Biochemist: The target is a winged helix-turn-helix domain-containing protein from Methanosarcinaceae: MTEYMNFKIGEAAGALYHRLEEGECSLNQIKNYLSSNGFDSQMALMAIGWLAREDKIVLNRGSNRWSVRLNE

The starting binder is a nanobody, numbered sequentially along its chain: QVQLVESGGGLAQAGGSLRLSCAASGRTFSALTMAWFRQPPGKEREFVAAGDYKGFGTYYADSVKGRFTISRDNAKNTVYLQMNSLKPEDTAVYYCAARGRGGDLGPDDFDYWGQGTQVTVSS

Modelled complex:
Amino acid sequence: MTEYMNFKIGEAAGALYHRLEEGECSLNQIKNYLSSNGFDSQMALMAIGWLAREDKIVLNRGSNRWSVRLNE
Amino acid sequence: QVQLVESGGGLAQAGGSLRLSCAASGRTFSALTMAWFRQPPGKEREFVAAGDYKGFGTYYADSVKGRFTISRDNAKNTVYLQMNSLKPEDTAVYYCAARGRGGDLGPDDFDYWGQGTQVTVSS
């Protein structure tokens, strides 16, 4: 289970990275994109965490929303 | 459209090593999950290994775990399968495959396929 789940999180992280190459996203845009690519919202949050841990993204918290972009 | 071209197959002795390459072309390659499948003589195509294009995650069939390693060179748009400690039962046609969506690891889950490269392991 752990090995397969790690693969699925990595797969979702790759998909998210690909979307972010097109520009900054809100959290809702990320969830919608990943959902349309077969990843649920829990997986979307884990993919964000994965990329953040690898220093691949910048997370900004505005008043009521998160936004995400690639770390140049 | 993605094109996949395998290379590196051939003859090996039991206990030996081979490195397979899969060169990919196409603008969508950067988000594709890449996998290796194999078809032993007289058997159905079976999963070997998978990795996402960015290299964040990998997964292996139990029969190759610890012996085979999937890796990539993003500058060359190429995915590799390093096969160590080869056994006669590893004899098969090896296929590179790709998909762009979440899914499972069956042959029907993959959209793009190479032509295959023969690997033969003699005792």
């Amino acid at each position: 289970m752990t090995e397969y789940m790690n693969f699925k999180i990595g797969e979702a992280a790759g998909a998210l990275y690909h979307r972010l190459e097109e520009g900054e996203c809100s959290l809702n845009q990320i969830k919608n994109y990943l959902s349309s690519n077969g990843f649920d919202s829990q997986m979307a949050l884990m993919a964000i965490g994965w990329l953040a841990r690898e220093d691949k993204i910048v997370l900004n918290r505005g008043s009521n929303r998160w936004s995400v972009r690639l770390n140049e | 459209q993605v094109q996949l071209v395998e290379s590196g197959g051939g003859l090996a002795q039991a206990g030996g090593s081979l490195r397979l390459s899969c060169a990919a072309s196409g603008r969508t390659f950067s988000a594709l999950t890449m996998a290796w499948f194999r078809q032993p003589p007289g058997k159905e195509r079976e999963f070997v290994a998978a990795g996402d294009y960015k290299g964040f995650g990998t997964y292996y069939a139990d029969s190759v775990k610890g012996r085979f390693t999937i890796s990539r060179d993003n500058a060359k748009n190429t995915v590799y399968l390093q096969m160590n400690s080869l056994k006669p039962e590893d004899t098969a046609v090896y296929y590179c495959a790709a998909r762009g969506r979440g899914g499972d690891l069956g042959p029907d889950d993959f959209d793009y396929w190479g032509q295959g490269t023969q690997v033969t392991v003699s005792s």

How does it sit?

Structural biologist: Mostly against helices. In CDR2, Phe56 lies across target Gly10, Ala13, Gly14, Tyr17, Trp50, Leu51 and Glu54. The binder's Thr33 and Arg99 engage target Glu11, while the CDR3 backbone hydrogen-bonds to target Lys8 and Asn37. All structures here are modeled, and every binding effect is a prediction.

Biochemist: Binder Gly102 makes a backbone hydrogen bond with target Asn37. How would arginine in its place change engagement?

Structural biologist: Predicted engagement is about the same. Arginine rests against Asn37, perhaps offsetting the lost bond.

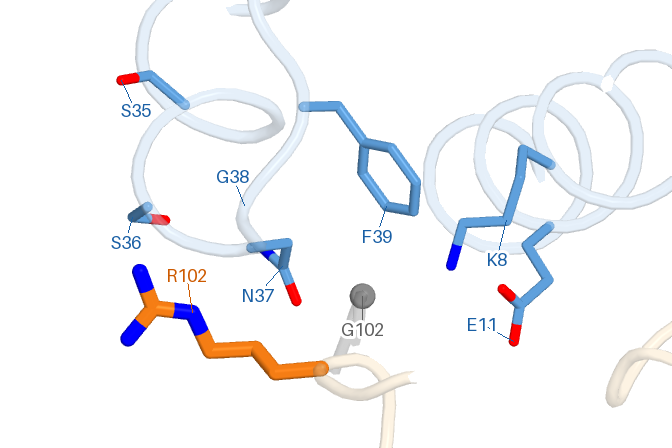
Arginine (orange) in place of Gly102 (gray), with target Lys8, Glu11 and Ser35 through Phe39 (blue). In every panel, a dashed line is a polar contact in that particular model; the description keeps to bonds found in a majority of the models.

Biochemist: Would proline in place of Phe56, with its broad helical contact, be a gain or a loss?

Structural biologist: A predicted loss, with no reliable pose. Proline probably cannot cover that surface and may distort the loop.

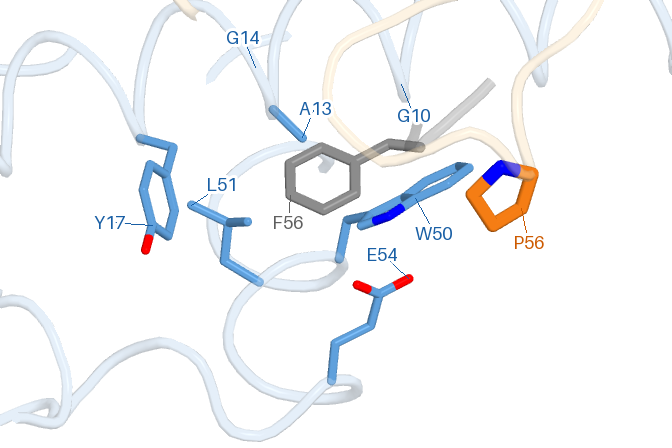
Proline in place of Phe56, overlaid on the earlier pose, near target Tyr17, Trp50 and Leu51.

Biochemist: Say what glutamine in place of Tyr59, which touches target Glu3, Tyr4 and Phe7, does to the interaction.

Structural biologist: It loosens the modeled interaction and leaves the placement uncertain. The target's aromatic rings may prefer an aromatic partner.

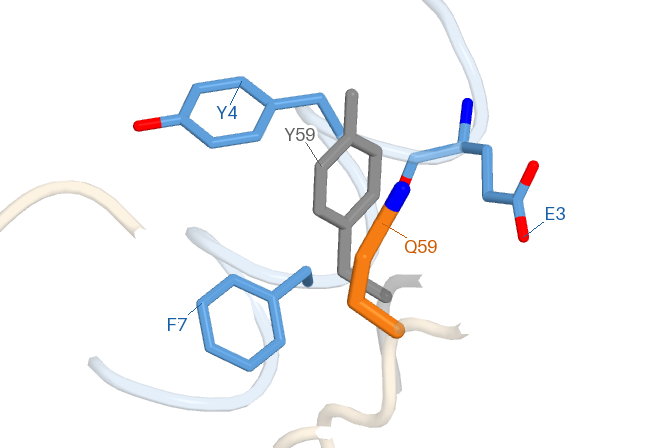
Glutamine in place of Tyr59, with target Glu3, Tyr4 and Phe7.

Biochemist: How would lysine in place of Thr33, which hydrogen-bonds to target Glu11, change engagement?

Structural biologist: It weakens predicted engagement, and no clear pose emerges. Despite its complementary charge, lysine may be too long.

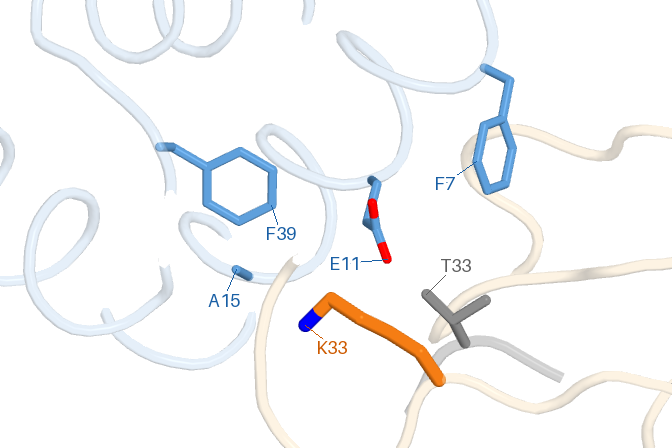
Lysine in place of Thr33, near target Phe7 and Glu11.

Biochemist: Take valine in place of Thr33, leucine in place of Asp52, serine in place of Lys54 and glutamate in place of Asp109. Gain or loss?

Structural biologist: Thr33 and Asp52 touch target Glu11, Lys54 meets target Tyr17 and Glu21, and Asp109 has no steady partner. The prediction is a loss. Valine and leucine both contact target Phe7 and Glu11, but the hydrogen bond to Glu11 and salt bridge to Glu21 disappear, possibly outweighing that packing.

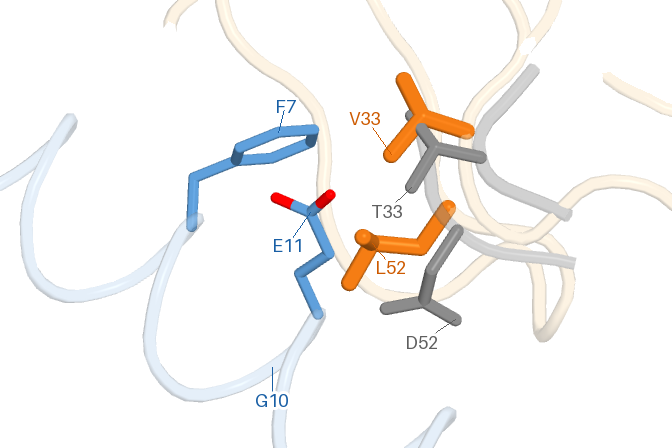
Leucine in place of Asp52 and valine in place of Thr33, with target Phe7, Gly10 and Glu11.

Biochemist: Say what happens with glutamate in place of Gly51, phenylalanine in place of Tyr59, lysine in place of Arg99 and aspartate in place of Gly102.

Structural biologist: Gly51 grazes target Phe7, Arg99 pairs with target Glu11, and the others sit as described. The modeled interaction loosens greatly. Without a dependable pose, no single cause stands out.

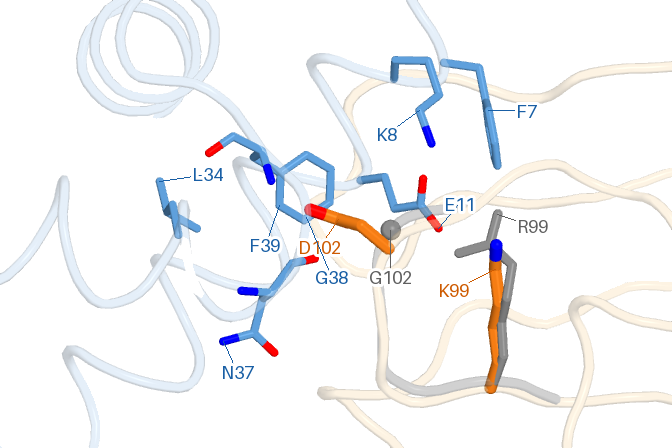
Aspartate in place of Gly102 and lysine in place of Arg99, overlaid on the earlier pose, near target Lys8, Glu11 and Asn37.

Biochemist: How would engagement change with leucine in place of Phe56, phenylalanine in place of Tyr59, methionine in place of Gly103 and asparagine in place of Asp104?

Structural biologist: The original aromatics cover helices, Gly103 bonds to target Lys8, and Asp104 brushes target Tyr4. Predicted engagement weakens. The pose is uncertain, so contacts cannot explain why.

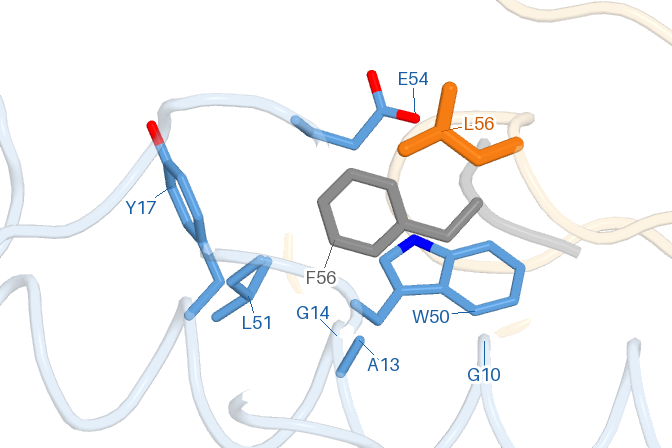
Leucine in place of Phe56, near target Tyr17, Trp50 and Leu51.

Biochemist: Would aspartate in place of Ala50, which rests on target Phe7, be a gain or a loss?

Structural biologist: A large predicted loss, without a settled pose. Burying a charge against that ring is probably costly.

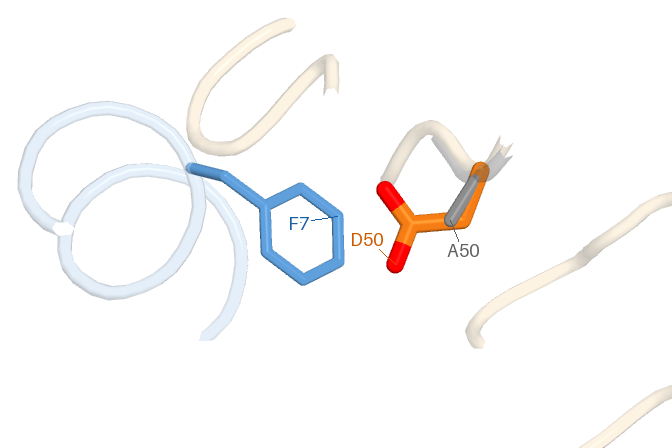
Aspartate in place of Ala50, overlaid on the earlier pose, beside target Phe7.

Biochemist: Say what arginine in place of Thr33, the partner of target Glu11, does.

Structural biologist: It loosens the computed interaction, with no trustworthy pose. As with lysine, space may be the limit.

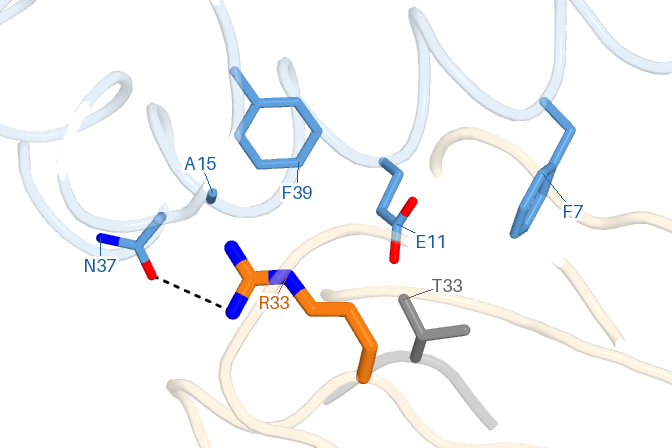
Arginine in place of Thr33, near target Phe7, Glu11 and Phe39.

Biochemist: How would aspartate in place of Gly100, which skims target Asn37, change engagement?

Structural biologist: Predicted engagement hardly changes, perhaps because aspartate also scarcely reaches Asn37. The starting sequence remains the best design so far.

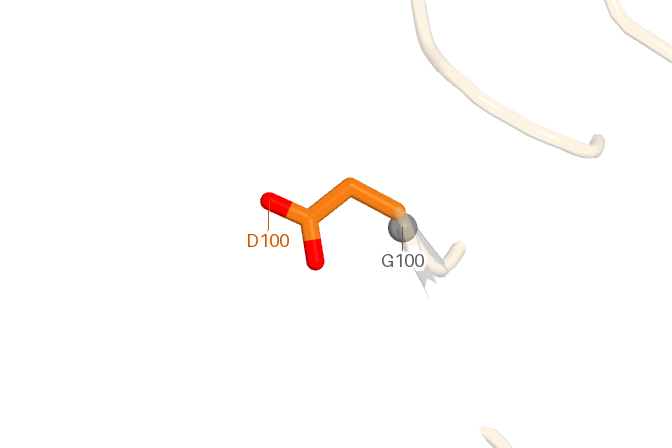
Aspartate in place of Gly100, with no target residue close enough to draw.

Biochemist: Would proline in place of Gly102, bonded to the backbone of target Asn37, be a gain or a loss?

Structural biologist: A predicted gain, making this the best design so far. Proline trades that bond for contact with target Gly38 and Phe39, and its ring may steady CDR3.

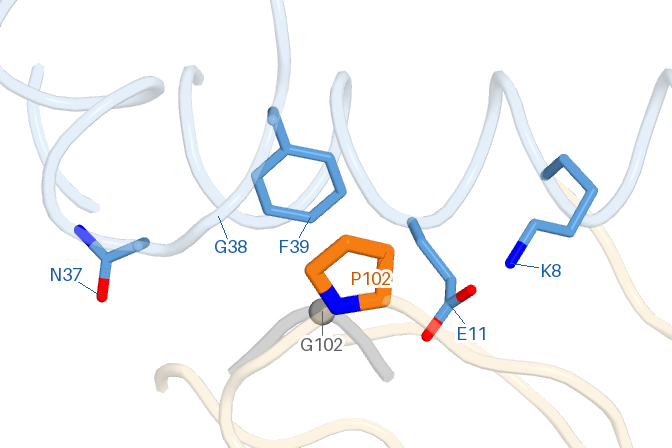
Proline in place of Gly102, near target Asn37, Gly38 and Phe39.

Biochemist: On that background, say what tyrosine in place of Gly57 does.

Structural biologist: Glycine only grazes target Asn6, Phe7 and Gly10. The mutation greatly loosens the modeled interaction. Tyrosine packs against all three and hydrogen-bonds to target Trp50, but binder Ser30 and Tyr53 lose hydrogen bonds to target His18 and Glu21. In this setting, the ring may displace the binder.

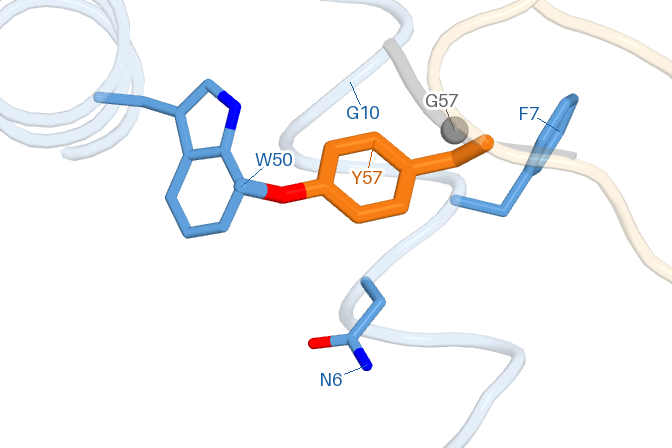
Tyrosine in place of Gly57, with target Asn6, Phe7, Gly10 and Trp50.

Biochemist: How would serine in place of Asp52, now against target Gly10 and Glu11, change engagement?

Structural biologist: Predicted engagement stays about level, so aspartate remains. Serine bonds to the Gly10 backbone while binder Leu105 loses its packing against target Phe7, possibly an even trade.

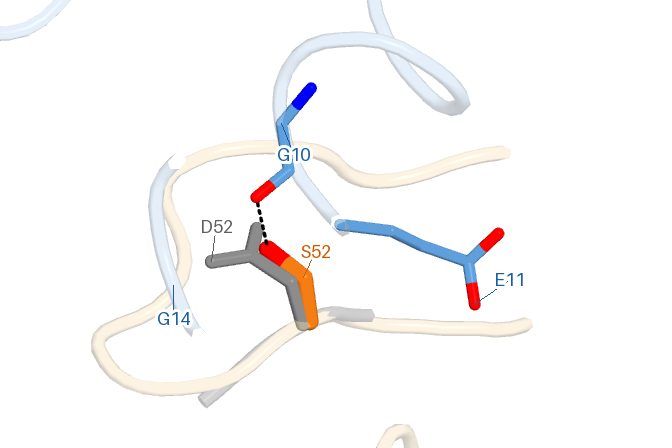
Serine in place of Asp52, with target Gly10, Glu11 and Gly14.

Biochemist: Take threonine in place of Asp52, serine in place of Lys54, glycine in place of Pro102 and alanine in place of Asp111. Gain or loss?

Structural biologist: Asp52 and Pro102 sit as described, Lys54 touches target Tyr17, and Asp111 lacks a steady contact. A large loss is predicted. Threonine keeps target Glu11, but serine and glycine make only glancing contact, and binder Tyr53 loses target Gly14 and His18. The combined loss of packing may be responsible.

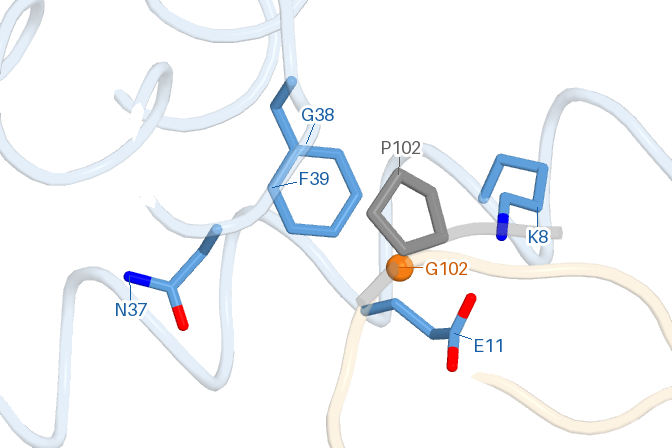
Glycine in place of Pro102, near target Asn37, Gly38 and Phe39.

Biochemist: Say what happens with histidine in place of Thr28, tyrosine in place of both Gly57 and Gly100, and glycine in place of Pro102.

Structural biologist: The first three originals lightly touch the target around His18, Phe7 and Asn37, respectively, while proline lies on its loop. The modeled interaction tightens, and this variant becomes the best design so far. His28 hydrogen-bonds to target Glu21, Tyr57 covers target Asn6, Phe7 and Trp50, Tyr100 meets target His18, and Gly102 regains its backbone bond. Wider coverage may help, but no single mutation earns the credit, and Tyr57 alone is unfavorable.

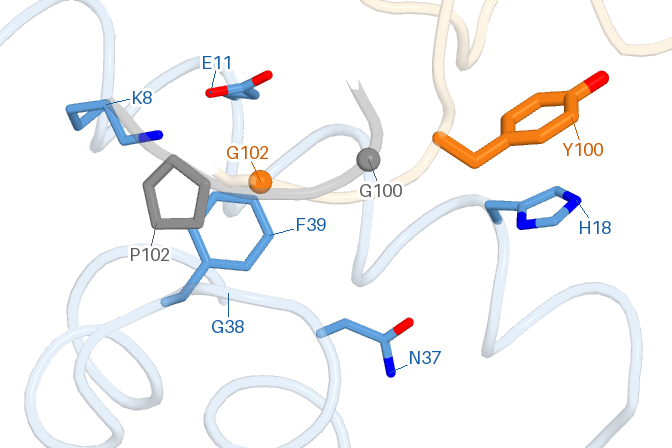
Glycine in place of Pro102 and tyrosine in place of Gly100, near target His18, Asn37 and Phe39.

Biochemist: How would serine in place of Asp52 change engagement here?

Structural biologist: Aspartate now touches target Gly10 and Trp50. Serine strengthens predicted engagement and is carried forward. It nestles against target Phe7, Gly10 and Glu11, while binder Arg27 gains a salt bridge to target Glu21. Removing a charge near Glu11 may help, though the earlier neutral result suggests this depends on neighboring residues.

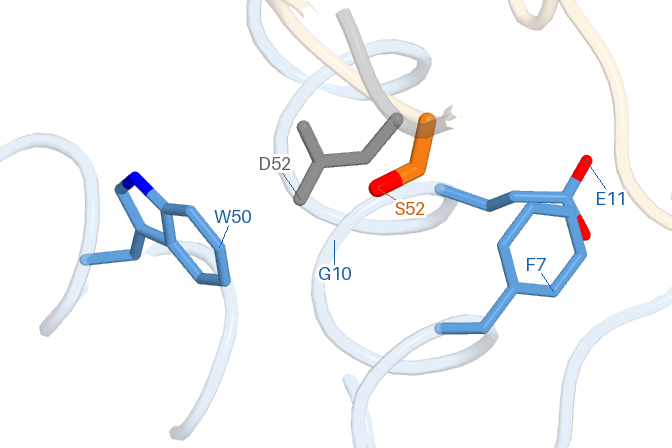
Serine in place of Asp52, with target Phe7, Gly10, Glu11 and Trp50.

Biochemist: Would arginine in place of Tyr100, which leans on target His18, be a gain or a loss?

Structural biologist: A large predicted loss. Arginine still reaches His18, but binder Arg27 loses its salt bridge. A neutral aromatic ring may suit that histidine better.

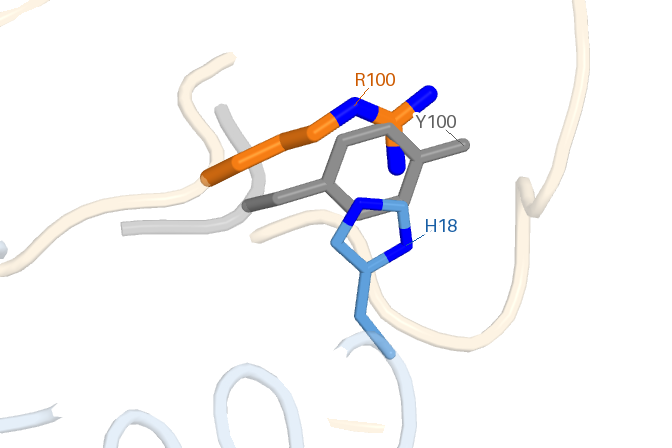
Arginine in place of Tyr100, beside target His18.

Biochemist: Say what happens with asparagine in place of His28, methionine in place of Ser30, tryptophan in place of Arg101 and isoleucine in place of Leu105.

Structural biologist: His28 bonds to target His18 and Glu21, Ser30 brushes target Tyr17, Arg101 contacts target Asn37, and Leu105 grazes target Tyr4 and Phe7. The computed interaction loosens. Methionine packs against Tyr17 and tryptophan against Asn37, but Glu21 loses its hydrogen bond and salt bridge, a plausible cause.

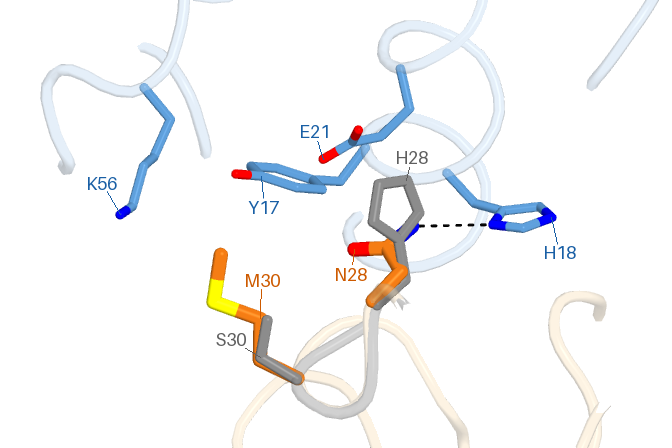
Asparagine in place of His28 and methionine in place of Ser30, near target Tyr17, His18 and Glu21.

Biochemist: Which design is best overall?

Structural biologist: The one carrying His28, Ser52, Tyr57 and Tyr100, with a confidently modeled interface and far better predicted binding than the start: QVQLVESGGGLAQAGGSLRLSCAASGRHFSALTMAWFRQPPGKEREFVAAGSYKGFYTYYADSVKGRFTISRDNAKNTVYLQMNSLKPEDTAVYYCAARYRGGDLGPDDFDYWGQGTQVTVSS

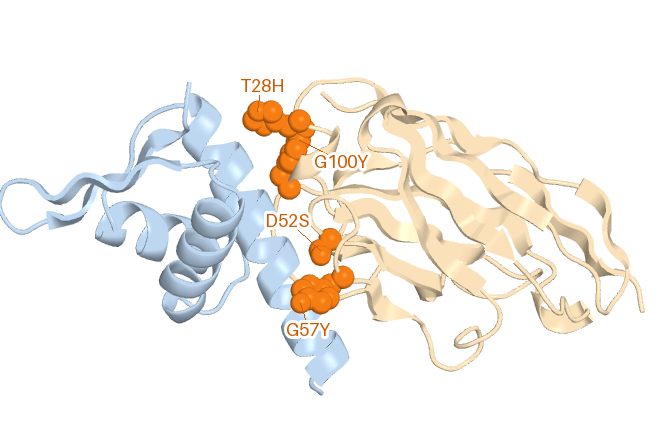
The final complex, with the target pale blue, the binder pale orange and side chains that differ from the start as orange spheres.

Biochemist: What does this target want from a binder?

Structural biologist: The predictions favor aromatic coverage of its helices: binder Tyr53, Phe56 and Tyr57 around target Trp50, Tyr59 on target Tyr4 and Phe7, and Tyr100 on target His18. They favor polar partners for its glutamates, with binder Arg27 and His28 at Glu21, and Thr33 and Arg99 at Glu11. Small, uncharged Ala50 and Ser52 fit beside target Phe7, while Gly102 and Gly103 offer backbone bonds to target Asn37 and Lys8.

In the binder, they disfavor long positive side chains at 33, aspartate at 50, proline at 56, glutamine at 59 and arginine at 100. Tyr57 and Ser52 are favored only in the company of the other retained mutations.